Fitting a minibinder to a DUF2384 protein

An exposed patch of greasy side chains poses a chemical problem: a binder must cover it closely, yet provide for the polar groups around it, which give up water when buried. The target here, a DUF2384 domain-containing protein from Rhodocytophaga, offers such a mixed surface, built mostly of helices.

The target sequence is: MLYNSVIDMLGAQVGIQKKALYHLAEQMSFSLKDVTTFLSLTIPVSADEELLDYSTSERVIKTAELYQKGFEVFGEQKFKLWMNTPSKALGGKKPIQLLNTTKGVEYVLDEVIRIEHGIFA

The starting binder, 89 residues long, is: SERRKREVRRRLERIVRRLVRVIREGGPEEEIERLFDEIVEILYGERDEEFARRLLRMMFRIVREELSPGQQEYFQAMFLYHIVLYLLR

Here is the predicted structure of the unmutated complex.
């Protein structure tokens, strides 16, 4: 993944512009408030900063990766439904509930990839 | 092929040097955005991971050499933003 290579070259403190969050929210079909809740983000109240901190930036990008792969594997409508449907493979939780940590996002992405590759296995 | 990779490397280098110049000059923002889009598209178009890493190294070398620390931070933030745009296009 290109992002991982970028982080390896530049170190862990690379921040993303806040407007990436707005684009992510639009593509997820959620309000900004809902996305910040699902991803458990701390966003400055004044909104006077243009740059997100590293941990928020990482979660935004990892969630974008998840949604790209999910849209590819399921199609947009079915993926959005799947994200809101309890999954036995994810311990009975809805995938959207696991986005509150970066490991949770990765866990959901791993399941999407397993569905893609181990589909019928 | 090696010929194709040399062409891709030259193309990317030209775009990166243009982008760095436009950033140093303070815009215009639409040109900056277009150039970032092209860069991300080229990089995601490469299936050879090691070649893509070499392209990244070249790009960040130029950025480090030509931009102030504040401009480097801006470049990095915009680059990552354009990755998000590309992923969710």
């Amino acid at each position: 993944m290109l992002y991982n290579s970028v982080i390896d070259m530049l170190g862990a403190q690379v921040g993303i512009q806040k407007k990436a969050l707005y684009h992510l929210a639009e593509q997820m079909s959620f309000s900004l408030k809902d996305v910040t809740t699902f991803l458990s983000l701390t966003i400055p109240v004044s909104a006077d900063e243009e740059l997100l901190d590293y941990s928020t930036s990482e979660r935004v990008i990892k969630t974008a990766e998840l949604y790209q792969k999910g849209f590819e594997v399921f199609g947009e409508q079915k993926f959005k439904l799947w994200m809101n449907t309890p999954s036995k493979a994810l311990g009975g939780k809805k995938p959207i509930q696991l986005l509150n940590t970066t490991k949770g996002v990765e866990y959901v992405l791993d399941e999407v990839i397993r569905i893609e590759h181990g589909i019928f296995a | 092929s090696e010929r194709r990779k040399r062409e891709v490397r030259r193309r990317l280098e030209r775009i990166v040097r243009r982008l760095v110049r436009v950033i140093r000059e303070g815009g215009p923002e639409e040109e900056i955005e277009r150039l970032f889009d092209e860069i991300v598209e080229i990089l995601y178009g490469e299936r050879d991971e090691e070649f893509a890493r070499r392209l990244l190294r070249m790009m960040f070398r130029i950025v480090r050499e030509e931009l102030s620390p504040g401009q480097q931070e801006y470049f990095q933030a915009m680059f990552l933003y354009h990755i998000v745009l590309y992923l969710l296009r």

Structures and outcomes alike are computed, so every change in binding is a prediction and none is a measurement. At the start, the binder's third helix lies against target Leu2, Ser5, Val6, Met9 and Leu10. Its fourth runs past the target loop around Val14 toward His23 and Ala64. Every swap is made in the binder, and each variant is compared with the baseline, the best design up to that point.

What is the expected binding outcome of I83Y? Probably much improved binding. Ile83, in the binder's fourth helix, only grazes target Leu2. Tyrosine reaches target Leu2, Tyr3 and Ile61, and both leans on and hydrogen bonds to target Glu65. A ring tipped with a hydroxyl seems well suited to a greasy spot with an acidic edge. Binder Tyr44 also trades its contact with target Leu2 for a hydrogen bond to target Gln68. This variant becomes the baseline.

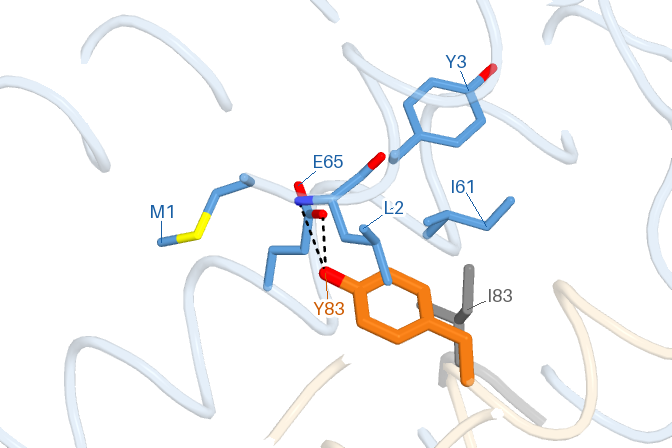
I83Y beside target Leu2, Tyr3, Ile61 and Glu65, with the old side chain gray, the new one orange and target residues blue. The close-ups each come from a single predicted structure, whose polar contacts are dashed; a bond that most other predictions lack is treated as absent in the text.

Does R53E with Q76K strengthen or weaken the complex? It is predicted to weaken it greatly. In the binder's third helix, Arg53 hydrogen bonds to target Ser5 and rests on Met9, while glutamate keeps only Met9. In the fourth, Gln76 touches target Leu10 and Val14, while lysine keeps only Val14. The lost contacts or the altered charges could be responsible, and neither swap can be blamed alone.

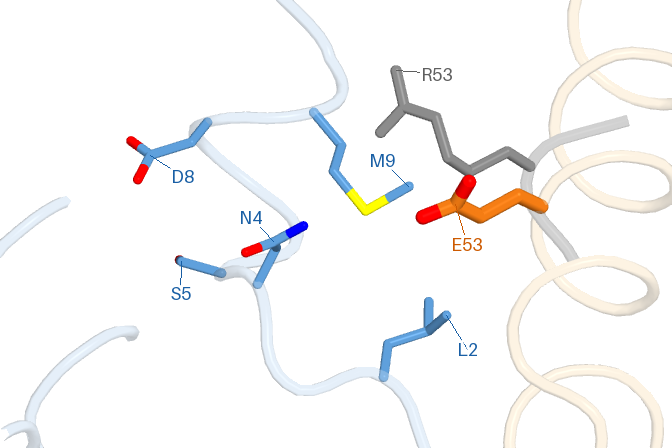
R53E near target Ser5, Asp8 and Met9.

Should I prioritize A77S when choosing which binders to make? Yes, predicted binding rises sharply. Ala77, in the binder's fourth helix, touches target Leu51. Serine gives that up and hydrogen bonds to the backbone of target Gly15, while binder Leu80 gains target Val6. A small hydroxyl plausibly satisfies the loop's backbone without crowding it. The swap joins I83Y in the baseline.

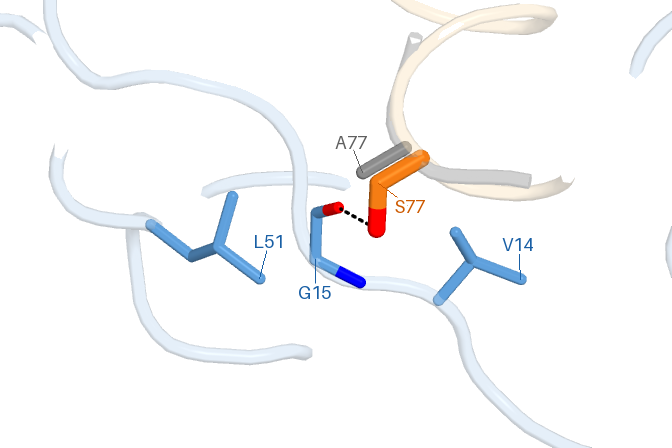
A77S with target Val14, Gly15 and Leu51.

Would you be able to tell me whether Q76M damages the interface? Yes, binding likely suffers. Methionine touches target Leu10 and Val14 just as binder Gln76 does, so the greasier side chain finds no new partner. Binder Leu80 loses target Val6, but other contacts form, and the contacts do not clearly explain the decline.

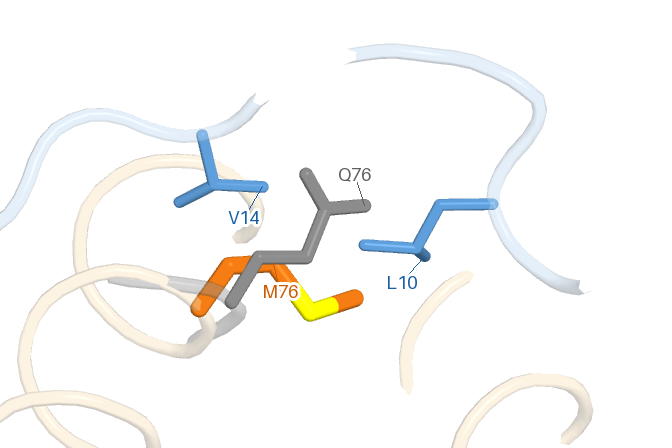
Q76M next to target Leu10 and Val14.

Is Q76Y with V84F a neutral change as far as binding goes? No, it is predicted to be detrimental. Tyrosine at 76 keeps the same target partners, Leu10 and Val14. Binder Val84, further along the fourth helix, touches target Ile61, and phenylalanine adds Ile16, Ala20, His23, Leu24, Val60 and Ala64. Meanwhile binder Leu80 loses target Ile61, and binder Leu88 loses target Leu24. The ring may displace its neighbours, though its effect cannot be separated from that of Q76Y.

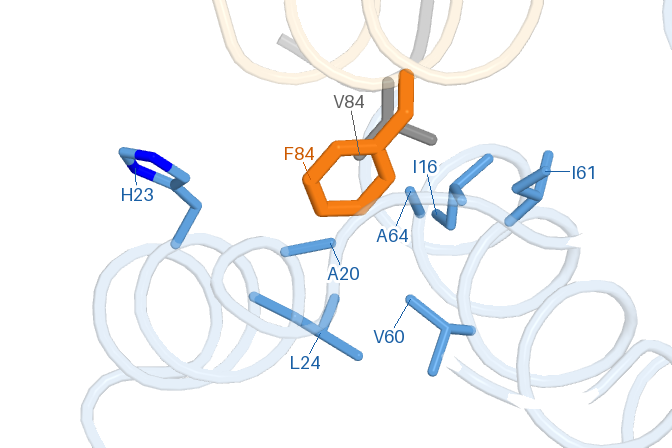
V84F among target Ile16, Ala20, His23, Leu24, Ile61 and Ala64.

What is the expected outcome of Y83M? Probably much diminished binding. Methionine keeps target Leu2 and Ile61 and touches Tyr3 and Val6, but loses the tyrosine's hydrogen bond to Glu65. The bonds from binder Tyr44 to target Gln68 and from binder Ser77 to target Gly15 also disappear. Greasy contact alone appears insufficient here.

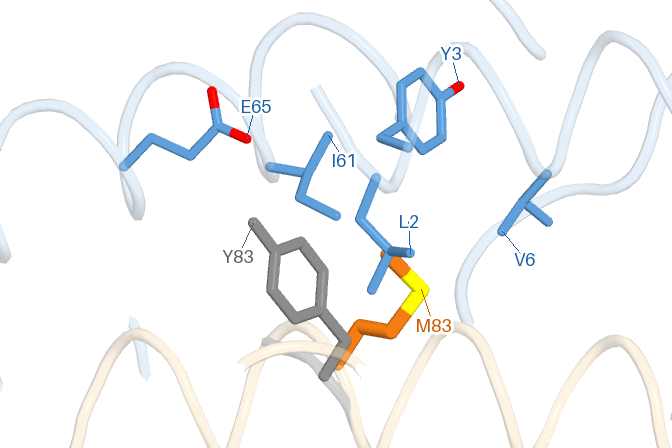
Y83M with target Leu2, Tyr3, Val6, Ile61 and Glu65.

Does S77L strengthen or weaken the complex? The prediction is a severe weakening. Leucine cannot replace the hydrogen bond from binder Ser77 to the backbone of target Gly15, and it may be too bulky for a spot that accommodates alanine and serine. The modelling finds no reliable placement for this variant, so its new contacts are unknown.

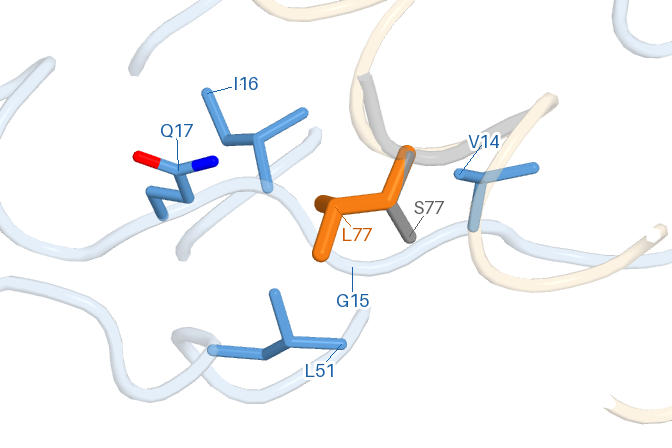
S77L, laid onto the baseline's pose, by target Val14, Gly15, Ile16 and Leu51.

Should I prioritize F60M? No, expected binding falls steeply. Phe60, in the binder's third helix, covers target Val6 and Leu10, whereas methionine holds only Leu10. The binder shifts on the target, and its Leu56 loses target Leu2 and Val6. The broad, rigid ring may be what keeps this helix seated.

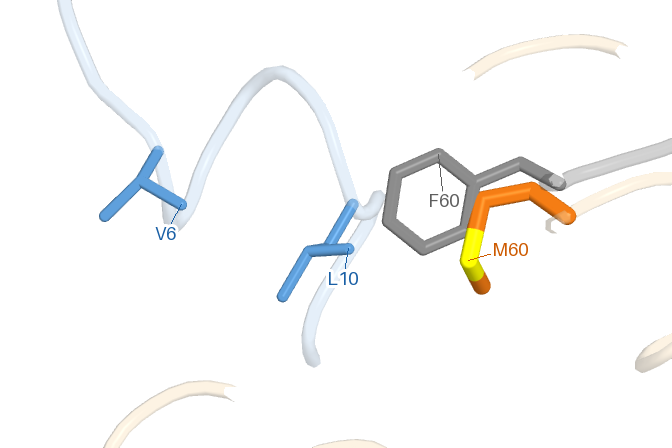
F60M against target Val6 and Leu10.

Does L87H damage the interface? Yes, binding likely suffers badly. Leu87, near the end of the binder's fourth helix, lies against target Ala64, Glu65 and Gln68. With histidine, no trustworthy arrangement of the complex emerges. Polar neighbours need not call for a polar residue: leucine probably fits against the alanine and the carbon stems of the other two in a way histidine cannot.

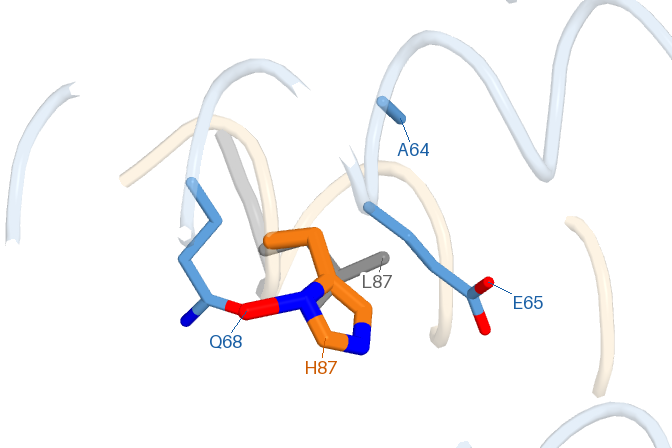
L87H facing target Ala64, Glu65 and Gln68.

Is Y83L a neutral change? No, it is predicted to be highly detrimental. Binder Tyr83 spans target Leu2, Ile61 and Glu65, but leucine makes no lasting contact with the target. As with methionine, the hydrogen bonds from binder Tyr44 and Ser77 vanish too. Comparison with isoleucine, methionine and leucine suggests that this position benefits from both reach and a polar tip.

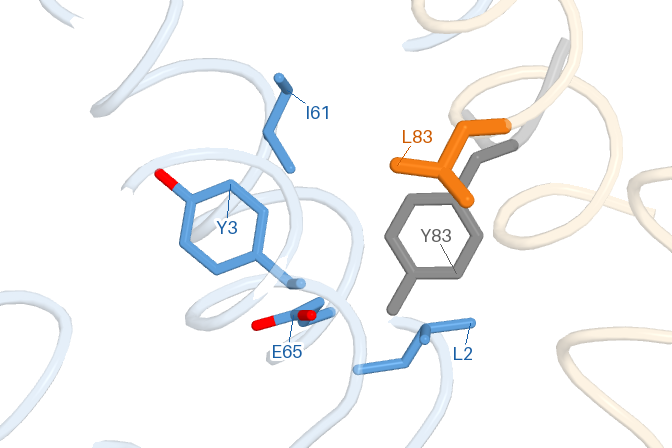
Y83L with target Leu2, Tyr3, Ile61 and Glu65.

What should I expect from F60I? Probably diminished binding, though less so than with methionine. Isoleucine keeps target Leu10 and picks up Met9, but gives up Val6. Both replacements for binder Phe60 lose that valine, along with the bond from binder Tyr44 to target Gln68, which suggests that the ring's shape matters as well as its greasiness.

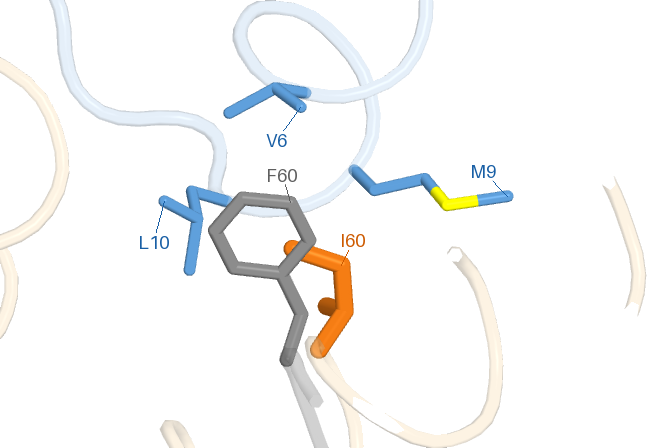
F60I beside target Val6, Met9 and Leu10.

Does M78I strengthen or weaken the complex? It weakens it considerably in the model. Old and new side chains alike only skim target Gln17, so direct contact does not explain the result. The neighbouring binder Ser77, however, loses its bond to target Gly15. Isoleucine branches close to the backbone and might disturb this stretch of the fourth helix.

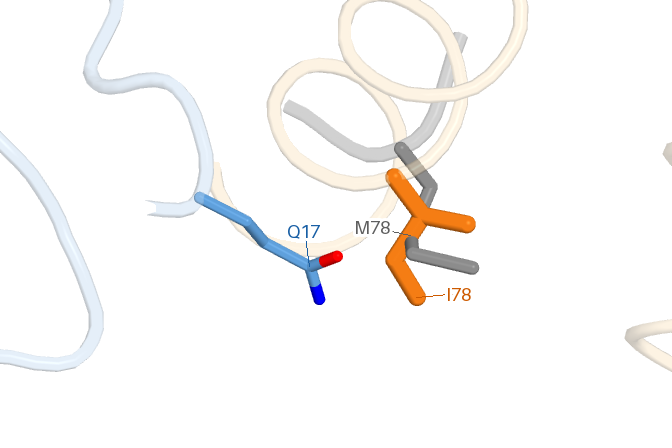
M78I near target Gln17.

Should I prioritize R53A with L56K? No, predicted binding drops a long way. Both sit in the binder's third helix. Arg53 touches target Met9, and alanine loses that contact. Leu56 nestles among target Leu2, Val6 and Met9, while lysine merely brushes Leu2 and Met9. Putting a charge on this greasy patch is a likely cost, although the two swaps are not tested apart.

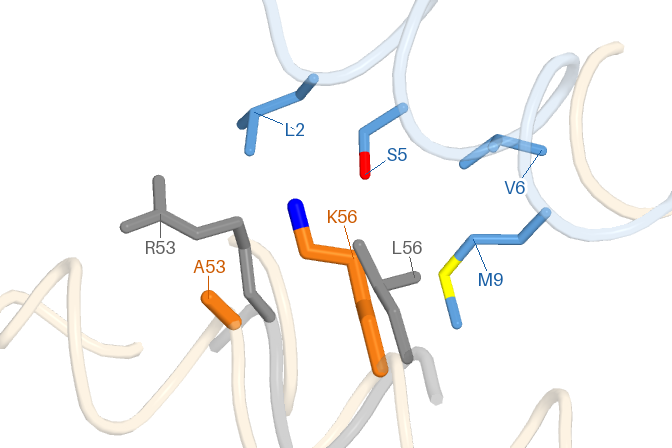
L56K and R53A with target Leu2, Ser5, Val6 and Met9.

Can you tell me whether A52Q with L88T damages the interface? No, it likely benefits binding. Ala52, in the binder's third helix, has no lasting target partner, whereas glutamine reaches target Leu2. At the end of the fourth helix, threonine keeps Leu88's contacts with target His23 and Gln27 but drops Leu24 and Ala64. The backbone hydrogen bond to target Gln27 passes from binder residue 88 to Leu87. Extra reach at one end or an easier fit at the other could explain the gain. Both swaps enter the baseline.

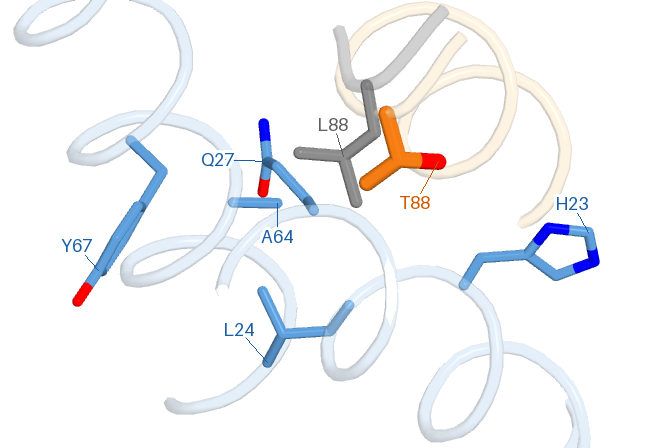
L88T among target His23, Leu24, Gln27 and Ala64.

Is Y44Q neutral as far as binding goes? Yes, it is predicted to be about neutral. In this baseline, Tyr44 of the binder's second helix only grazes target Gln68, and glutamine is similarly marginal against target Leu2. There seems to be little to lose here, and the baseline keeps its tyrosine.

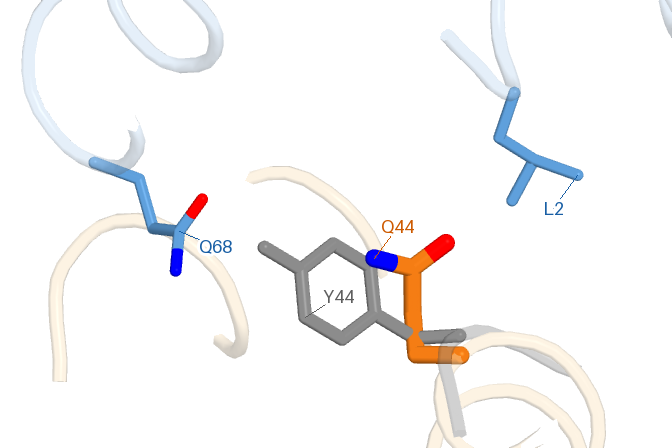
Y44Q with target Leu2 and Gln68.

What is the expected outcome of R57Y with L87S? Probably far poorer binding. Arg57, in the binder's third helix, rests on target Met9, which tyrosine hardly reaches. Serine at 87 retains the backbone bond to target Gln27 but loses leucine's contacts with Ala64, Glu65 and Gln68. That agrees with L87H in suggesting a need for nonpolar bulk, though R57Y may share the blame.

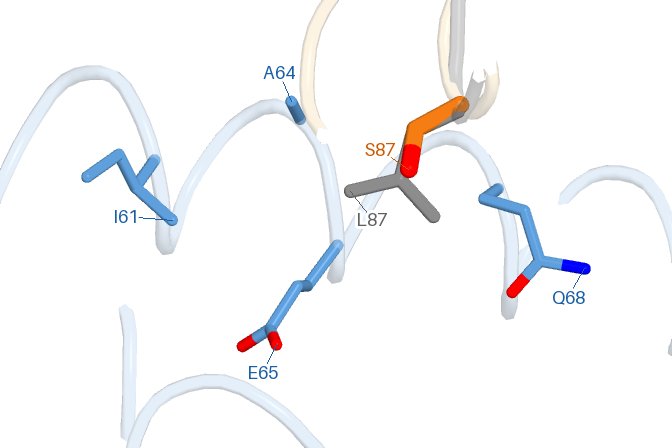
L87S near target Ala64, Glu65 and Gln68.

Does R47M strengthen or weaken the complex? It does neither to any clear degree, by prediction. Arg47, in a binder loop, forms a salt bridge with target Glu72, and methionine makes no sustained contact. A charge pair at the rim may gain little over interacting with water. The baseline keeps its arginine.

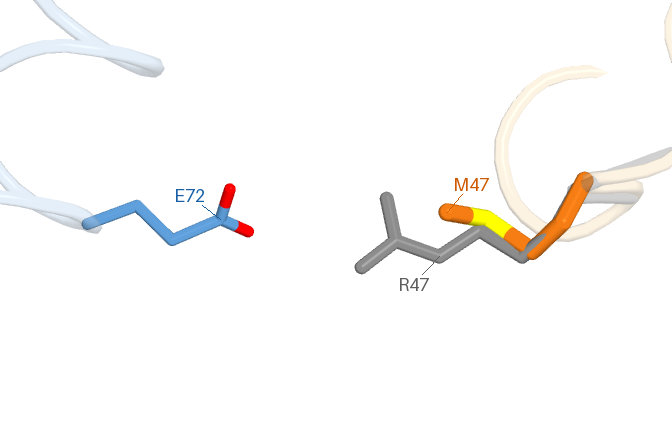
R47M with target Glu72.

The best design overall carries I83Y, A77S, A52Q and L88T. It is predicted to bind far better than the start, and its interface is modelled with confidence.

Its sequence is: SERRKREVRRRLERIVRRLVRVIREGGPEEEIERLFDEIVEILYGERDEEFQRRLLRMMFRIVREELSPGQQEYFQSMFLYHYVLYLTR

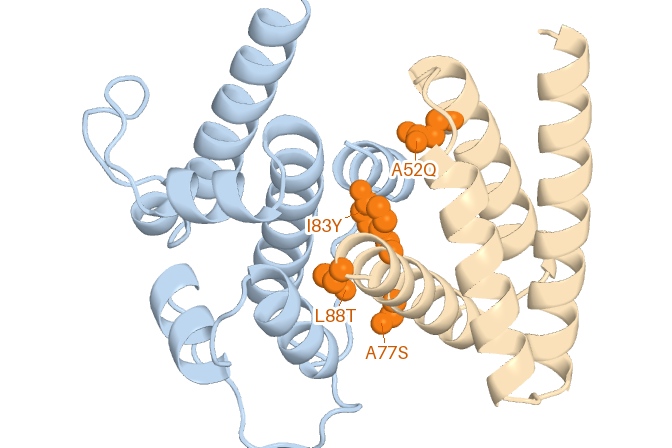
The whole final complex, with the target pale blue, the binder pale orange and the side chains that differ from the start as orange spheres.

What does this target want from a binder? The predictions favor a greasy core with well-placed hydroxyls: binder Tyr83 spanning from target Leu2 and Ile61 to Glu65, and a small Ser77 bonding to the backbone of target Gly15. They favor an aromatic Phe60 over target Val6 and Leu10, and a nonpolar Leu87 against target Ala64. Binder Leu56 and Leu80 complete the modelled core, though neither is tested alone. Gln76 and Met78 are best kept, and Gln52 and Thr88 are supported as a pair. Positions 44 and 47 appear tolerant.

The predictions argue against aliphatic side chains at 83 or 60, bulk at 77 and branching at 78. Polar residues at 87 and, less certainly, a charge at 56 are also best avoided. Extra contacts, such as those of phenylalanine at 84, do not by themselves promise better predicted binding.